The target is a carbohydrate-binding protein from Bacilli, or possibly one domain of it: MQIELSIINQENEVVMCSSGVDEAVLATKKYAFQAGDKFKVVTAEKQLVYVQLDNALGSSLVYLSKGEWVYEIPTTEKLREAYPPAAFLDEKHYFFVRKAFAEEQTSYRNWALNPHDQKDVANVYPHAYANVETRNDATFFARNAIDGILANRDHGSYPYQSWGINQQKDAEITIDFGREVELDKLGLVLRADFPHDSYWKQVTIAFSDGSEEIFTTSDAIATQYFTFSPRTVTTATLKQLIKAEDESPFPALTQIELFGYQKL

The starting design is an 84-residue minibinder: SPFNLDDSAELDEEEAEEMIDYLNELAAEFGLDIDFTLDELADPYVLQDFYYAHNKAAHAAGDDELAEEIKIMFKRLRRFLARR

Modelled complex:
């Protein structure tokens, strides 16, 4: 499979590019990212790829339903607060994409995990979106709930970013897998820091097949795990978030994990 | 800090106003252009932003002990404001 990688600028002009069969590398010693710069990845449609867009980011498996991915490089201070401080910094960069191995496509794993997810991305999965994100602030975006960062004992910028619900009673976050997955386990990490030290005592997870599960949840700092009968779905939505009655007005979600198998 | 560092200790209104005055003075010492009244801080979003500004400034100064003391003061204020 041909893979094409490029850095494109605000005007969509190619700054540099690389290509390869089943893998591609783009590297430079002398380029500072500018406002409006993007990564572009081109593959065949319906491909699972292993990616790392910067050494400071976690690597991950990403599904490209349409074989095209445009990644908006965060260059403003506000956006960068949700990213490792070293990400996309300075002039030396290394960017790697390869076709997923058969073992990576067929293993039991957290299929919600995507450190490379971004607000408003299309055709790139898994993708998290929500009906609320506190003050539209990057440290409260839905994507933060699937970035693989479990740190929850302090607040603010990286590594403590989360999904914030702005006290909204009907808050929902949806994980779109972009294809069928068979799931049987939910993981939740709640924030445990002042002033986000409230929790939900009950949550509902709803699936694209119309099924739902209701779980009693606690103020545990560590990941809480819940098993359920396997089901094949394309989306999962966390909703009906019942807040504990305490002085803390701002429960928030550090991570949601959804385990199972890809449906090949 | 001139305040009790037990985060379970209650405040009365006079103590809460003294604590807010201290935090406003501390913000000025950090060069933060913020100053809030007790009535303004009754809004949990205003209280949260006031806390974040102090916490960020204390960590930028490398003063982890002050950052912890600030957290305790804000926990006590939150409890007072929630019951007001």
């Amino acid at each position: 499979m041909q893979i094409e990688l490029s850095i494109i600028n605000q005007e969509n002009e190619v700054v540099m590019c690389s290509s390869g069969v089943d893998e591609a590398v783009l590297a430079t010693k002398k380029y500072a990212f500018q406002a409006g710069d993007k990564f572009k990845v081109v593959t065949a449609e319906k491909q699972l790829v292993y990616v790392q867009l910067d050494n400071a980011l976690g690597s991950s498996l990403v599904y490209l339903s349409k074989g095209e991915w445009v990644y908006e490089i965060p260059t403003t201070e506000k956006l960068r607060e949700a990213y490792p401080p070293a990400a996309f910094l300075d002039e030396k960069h290394y960017f790697f994409v390869r076709k997923a191995f058969a073992e990576e496509q067929t293993s039991y794993r957290n299929w919600a995990l995507n450190p490379h997810d971004q607000k408003d991305v299309a055709n790139v999965y898994p993708h998290a979106y929500a009906n609320v994100e506190t003050r539209n602030d990057a440290t409260f975006f839905a994507r933060n709930a699937i970035d693989g960062i479990l740190a929850n004992r302090d607040h603010g910028s990286y590594p403590y970013q989360s999904w914030g619900i702005n006290q909204q009673k009907d808050a929902e976050i949806t994980i779109d897998f972009g294809r069928e997955v068979e799931l049987d386990k939910l993981g939740l990490v709640l924030r445990a820091d002042f002033p986000h030290d409230s929790y939900w005592k009950q949550v509902t997870i709803a699936f694209s097949d119309g099924s739902e599960e209701i779980f009693t949840t606690s103020d545990a700092i560590a990941t809480q795990y819940f098993t359920f009968s396997p089901r094949t779905v394309t989306t999962a939505t966390l909703k009906q978030l019942i807040k504990a009655e305490d002085e803390s007005p701002f429960p928030a979600l550090t991570q949601i994990e959804l385990f199972g198998y890809q449906k090949l | 800090s001139p305040f009790n560092l037990d985060d379970s200790a209650e405040l009365d209104e006079e103590e809460a106003e003294e604590m807010i005055d201290y935090l406003n003075e501390l913000a000025a010492e950090f060069g933060l252009d913020i100053d809030f009244t007790l009535d303004e801080l009754a809004d949990p979003y205003v209280l949260q932003d006031f806390y974040y500004a102090h916490n960020k400034a204390a960590h930028a100064a490398g003063d982890d002990e002050l950052a912890e003391e600030i957290k305790i003061m804000f926990k006590r204020l939150r409890r007072f404001l929630a019951r007001r």

The site consists mostly of target loops. F194, P195 and F250 offer nonpolar surface, alongside H155, H196 and the charged R135, D197 and E247. The binder meets them with helices 3 and 4. All structures and binding effects described here are computed, and none is measured. Each mutant is built on and compared with the current lead, initially the starting design.

## Mutant 1

What does Y52->S + K56->I + R78->T do to the binder? On helix 3, Y52 rests against the target's H155 and P195 and hydrogen-bonds to H196, while K56 grazes E81. On helix 4, R78 contacts F194, P195 and S248 and forms a salt bridge with D197.

Result: It comes out behind in the prediction and is dropped. No reliable pose emerges. Threonine cannot replace arginine's reach or charge, but any of the swaps could be responsible.

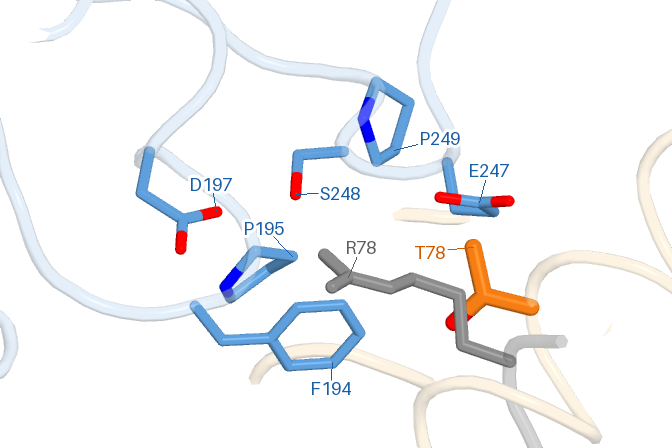
R78->T, with the old side chain in gray, the new in orange, and target residues including F194, D197 and S248 in blue. Here and below, any dashes link polar atoms that lie close in one sampled model; some don't hold up in repeat predictions, and the text doesn't count them.

## Mutant 2

How does Y45->S fare? This helix 3 tyrosine lies against the target's F250 and N166 and hydrogen-bonds to N166 and Q167.

Result: The prediction is about level, so the lead stays. S45 makes no stable contact and the binder sits differently, which may offset the missing ring.

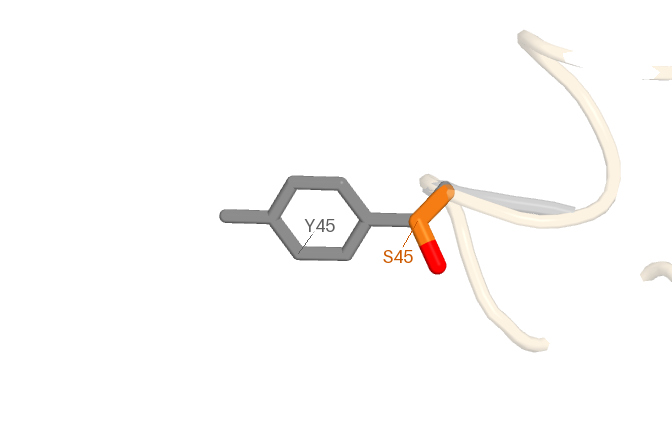
Y45->S, with the old binder superimposed on the new pose.

## Mutant 3

What follows from Y52->H + K71->M + R79->N? Y52 touches the target's H155, P195 and H196. On helix 4, K71 leans on F194 and R79 pairs with E247.

Result: Predicted binding is essentially unchanged, and the swaps are not kept. H52 hydrogen-bonds to H155, M71 and N79 only brush their partners, and the binder's D49 loses its salt bridge to R135. Gains and losses may cancel.

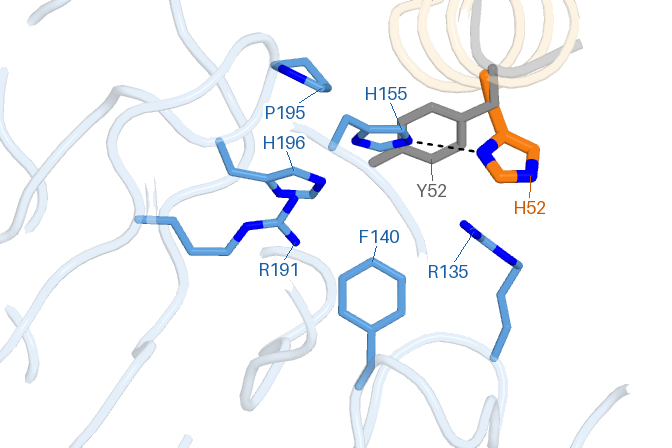
Y52->H near the target's H155, P195 and H196.

## Mutant 4

What about Y52->Q + N55->I + K56->L, all on helix 3? Y52 and N55 both lie against the target's H155, with N55 hydrogen-bonding to it, and K56 just reaches E81.

Result: This is a predicted loss, leaving the lead in place. The model finds no dependable pose. Isoleucine's side chain cannot hydrogen-bond, which is one possible cause.

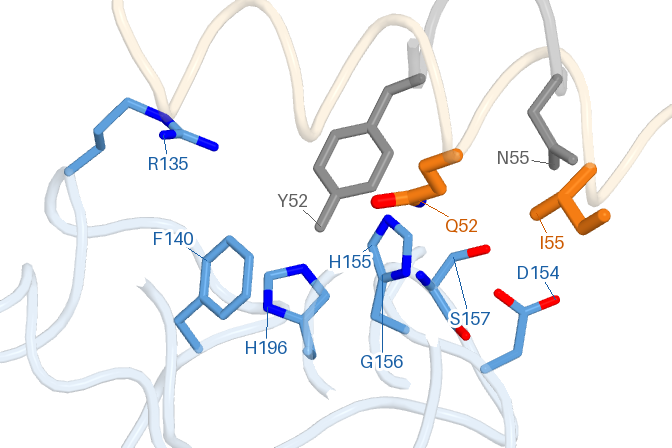
Y52->Q + N55->I beside the target's D154, H155 and H196.

## Mutant 5

How does the model judge Y52->T + F74->Y + A82->V? Y52 spans the target's H155, P195 and H196. On helix 4, F74 meets F194, and A82 has no regular partner.

Result: It comes out far ahead in the prediction and becomes the current lead. T52 packs against and hydrogen-bonds to H155, Y74 stays on F194, and V82 skims E247. The binder's L47 also reaches F194, while R78 loses its hydrogen bond to S248. Compact threonine may let the helix settle better, though no swap is tested alone.

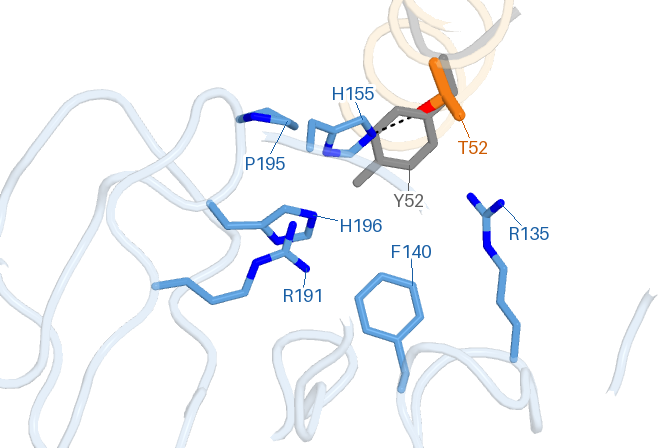
Y52->T among the target's H155, P195 and H196.

## Mutant 6

What happens with P44->I + R78->K + R83->I? P44, on helix 3, sits against the target's P249 and F250. On helix 4, R78 touches F194, E247 and S248 and pairs with D197, while R83 pairs with E247.

Result: The mutant is far less likely to bind, by the model, and is discarded. Without a trustworthy pose, contacts cannot explain why. Keeping a positive charge at 78 is not enough in this combination.

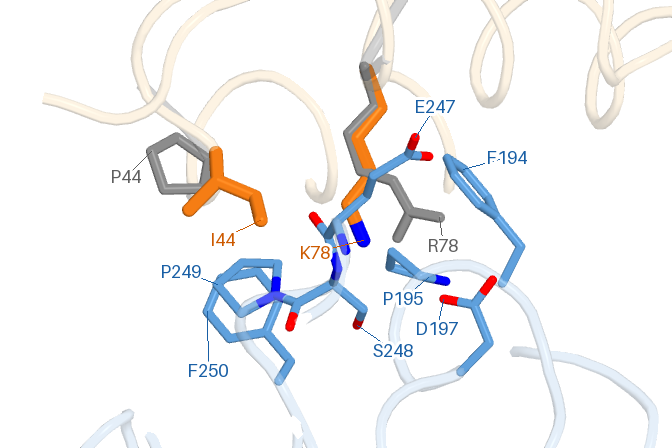
R78->K + P44->I, overlaid on the earlier pose, near the target's D197, P249 and F250.

## Mutant 7

Where does Y45->L + Q48->W + Y51->F land? Along helix 3, Y45 hydrogen-bonds to the target's N166 and Q167, Q48 covers P195 and F250, and Y51 touches H155, F194 and P195.

Result: A large predicted loss leaves the lead unchanged. The binder cannot be placed with confidence. Tryptophan may be too bulky here, but both tyrosine hydroxyls disappear as well.

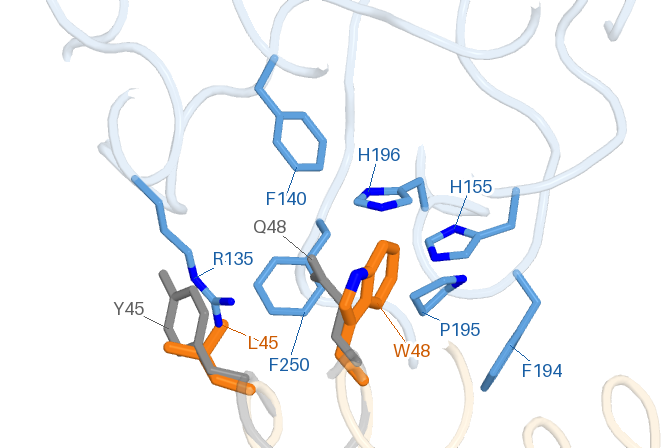
Q48->W + Y45->L, overlaid on the earlier pose, near the target's P195, H196 and F250.

## Mutant 8

What does Q48->M do alone? The polar glutamine on helix 3 lies against the target's P195 and F250.

Result: It is predicted to bind far better and takes over as the current lead. M48 keeps both contacts and adds H155, and the binder's H59 gains a hydrogen bond to D154. A flexible, nonpolar chain of similar size probably suits these rings better than an amide, which is costly to remove from water.

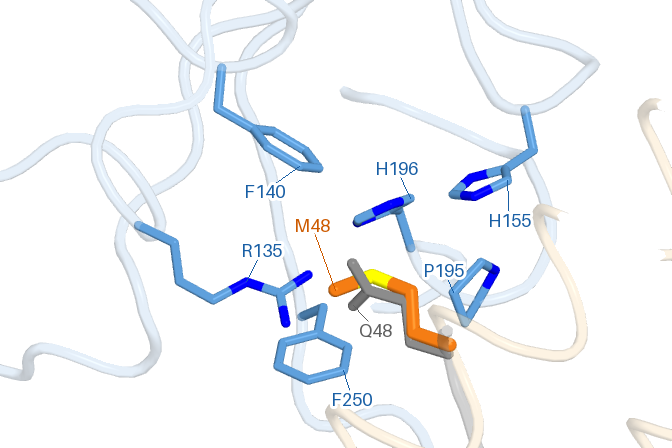
Q48->M with the target's H155, P195 and F250.

## Mutant 9

How does Y45->F + M48->E + K71->R compare? Y45 hydrogen-bonds to the target's N166 and Q167, M48 nestles among H155, P195 and F250, and K71 rests on F194.

Result: It falls far behind in the prediction and is set aside. F45 still packs but loses the hydrogen bonds, R71 stays on F194, and H59 lets go of D154. E48 gains a salt bridge with R135, yet placing a charge against P195 and F250 plausibly costs more than that repays. The other swaps may contribute.

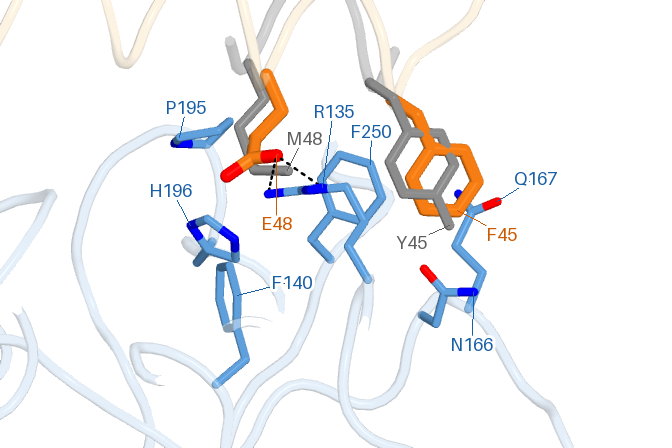
M48->E + Y45->F near the target's R135, N166, P195 and F250.

## Mutant 10

What comes of reversing a charge with K56->E? In the current lead, this helix 3 lysine makes only glancing contact with the target's E81.

Result: The model sees little difference, and K56 is retained. E56 hydrogen-bonds to the side chain and backbone of the target's S157, apparently trading one minor contact for another.

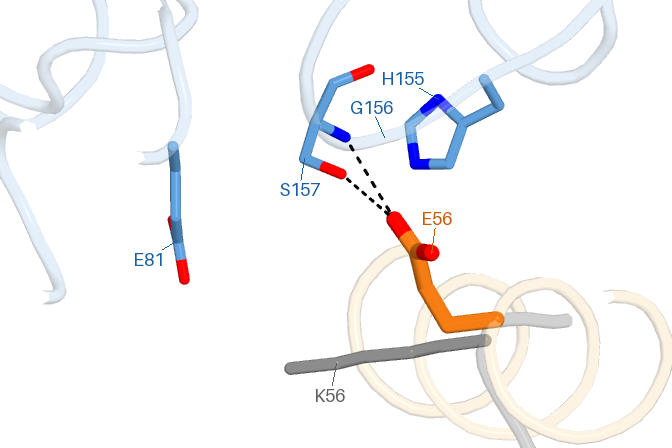
K56->E beside the target's E81 and S157.

## Mutant 11

What is the effect of E14->A + D35->S + Y74->F? E14 on helix 1 and D35 in a loop have no lasting target contact, while Y74 lies on the target's F194.

Result: A predicted gain makes this the current lead. A14 and S35 remain off the interface, and the restored F74 keeps F194. The target's D154 loses its bond to H59 but now meets Y51 and forms a salt bridge with K71. That shift may help, as may carrying less negative charge toward an acidic site, but the swaps' effects cannot be separated.

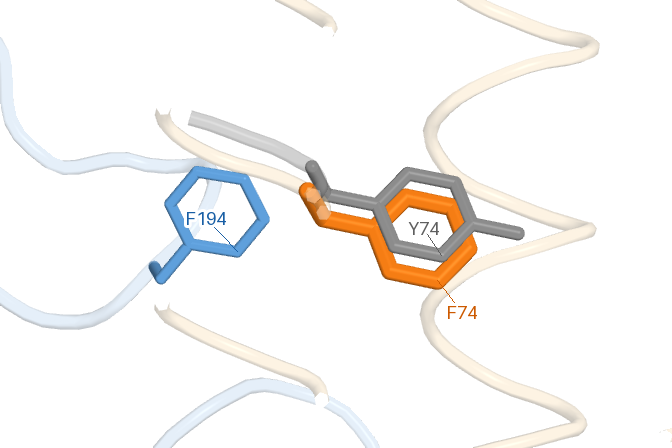
Y74->F next to the target's F194.

## Mutant 12

How does K56->Q turn out? In this lead, K56 forms a salt bridge with the target's E81 and touches G156.

Result: The mutant is predicted to bind worse, so lysine stays. Q56 finds no steady partner, and Y51 and K71 stop packing against D154, although H59 bonds to it again. The lost salt bridge may matter. Glutamate was tolerated earlier, but that lead lacked the bridge, and E56 found S157 instead.

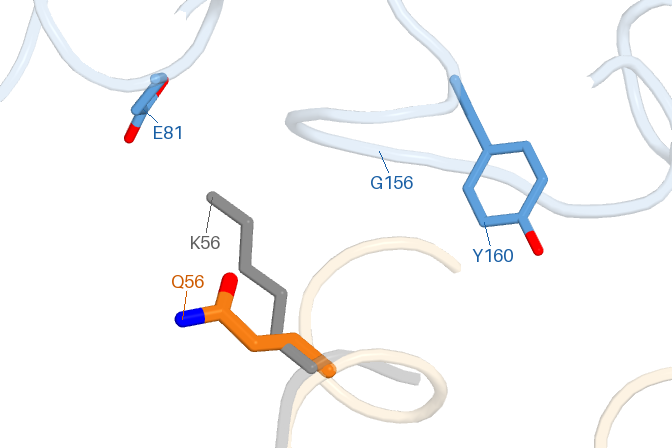
K56->Q near the target's E81, G156 and Y160.

## Mutant 13

What does P44->G + M48->P + T52->H do on helix 3? P44 contacts the target's P249 and F250, M48 contacts P195 and F250, and T52 contacts H155.

Result: The predicted loss is large, and the lead stands. G44 scarcely reaches F250, P48 retains both partners, and H52 touches H155 and G156. Y45 loses hydrogen bonds to N166 and Q167. Proline within the helix and flexible glycine may disturb its shape, though neither is isolated.

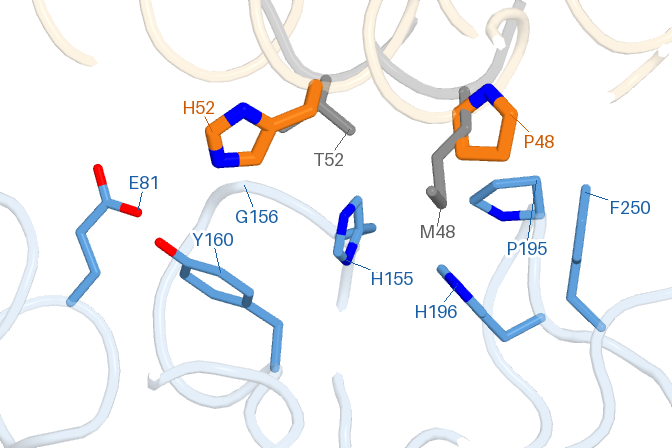
M48->P + T52->H with the target's H155, G156, P195 and F250.

## Mutant 14

What happens when R78->E is the only swap? The helix 4 arginine lies along the target's F194, E247 and S248, hydrogen-bonds to the P195 backbone and pairs with D197.

Result: By the model, it is much less likely to bind, and R78 is kept. E78 holds only the F194 contact. Glutamate cannot donate the hydrogen bond and is probably repelled by D197 and E247.

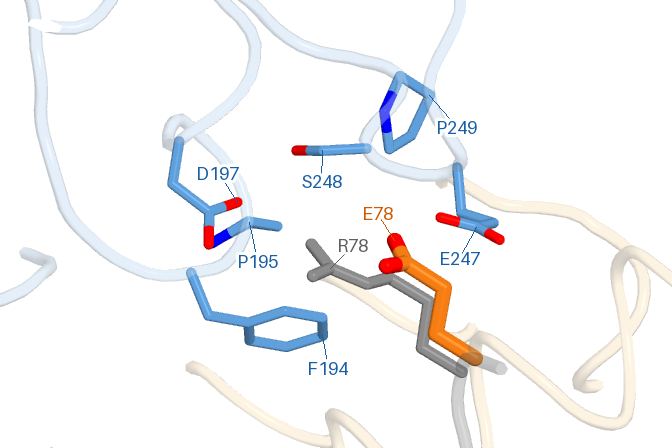
R78->E among the target's F194, P195, D197 and E247.

## Mutant 15

And N55->E? This helix 3 asparagine hydrogen-bonds to the target's backbone at D154 and H155.

Result: It ends up far behind in the prediction and is not carried forward. E55 loses those bonds and brings its negative charge close to D154, while nearby Y51, K56 and H59 each lose a packing contact. Repulsion and the missing hydrogen-bond donor are the likely causes.

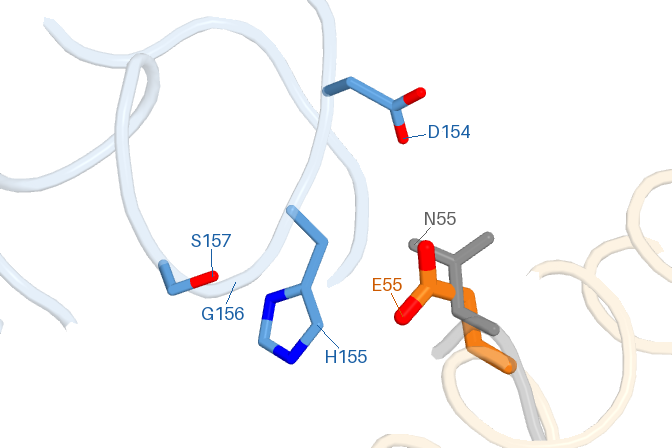
N55->E beside the target's D154 and H155.

## Mutant 16

How does L38->I + T52->Y + V82->A fare? L38 on helix 2 has no consistent target contact, T52 rests on the target's H155, and V82 grazes E247.

Result: It is predicted to bind far worse, so the lead holds. Y52 touches H155 and G156, while I38 and A82 add no contacts. Elsewhere, P44 leaves P249, Y51 leaves D154, and N55 loses its bond to the H155 backbone. The larger ring may displace helix 3, although the other swaps could share the blame.

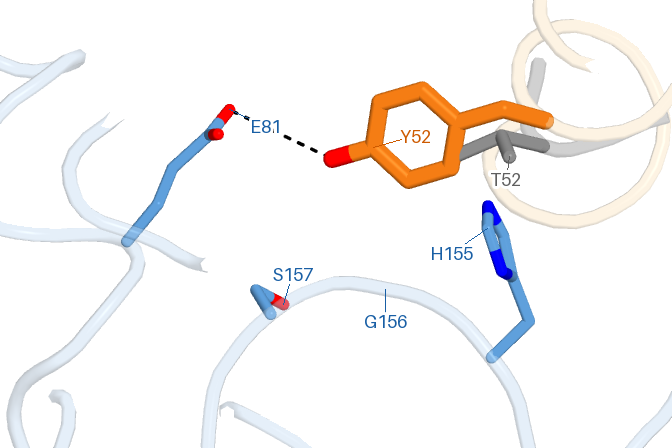
T52->Y near the target's H155, G156 and S157.

## The final design

The overall best is mutant 11, which carries E14->A + D35->S + Q48->M + Y52->T + A82->V relative to the start. It is predicted to bind far better than the starting design, with a confidently modelled interface.

Its sequence is: SPFNLDDSAELDEAEAEEMIDYLNELAAEFGLDISFTLDELADPYVLMDFYTAHNKAAHAAGDDELAEEIKIMFKRLRRFLVRR

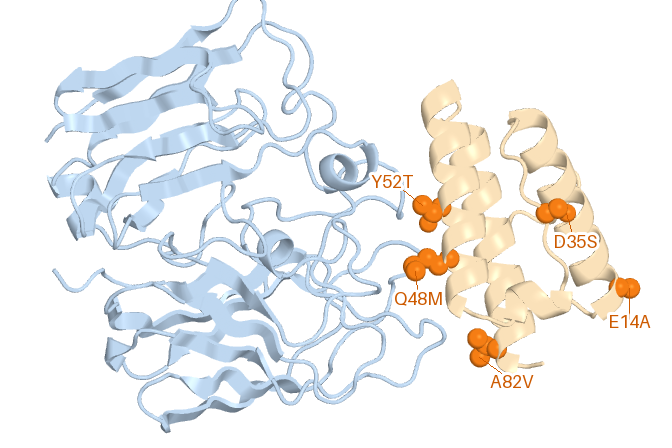
The final complex, with the target in pale blue, the binder in pale orange, and side chains that differ from the start as orange spheres.

## What does this target want from a binder?

The clearest evidence comes from single swaps. The predictions favor nonpolar methionine at binder position 48 against the target's P195 and F250, arginine at 78 to reach D197, and asparagine at 55 for the backbone of D154 and H155. They also favor lysine over glutamine at 56 once it pairs with E81.

Combined swaps suggest, less firmly, compact threonine at 52 and proline at 44. In the final model, the binder's Y51, K71, F74 and K75 surround the target's F194, with K71 also pairing with D154, and R79 and R83 with E247. Y45 and R79 look well connected, yet each is replaced in an early mutant with little predicted change.

The predictions disfavor negative charge at 55 and 78, where the target is already acidic. Mutants with a charge, a bulky ring or a proline at 48 also fall far behind in the prediction, though each carries other swaps too.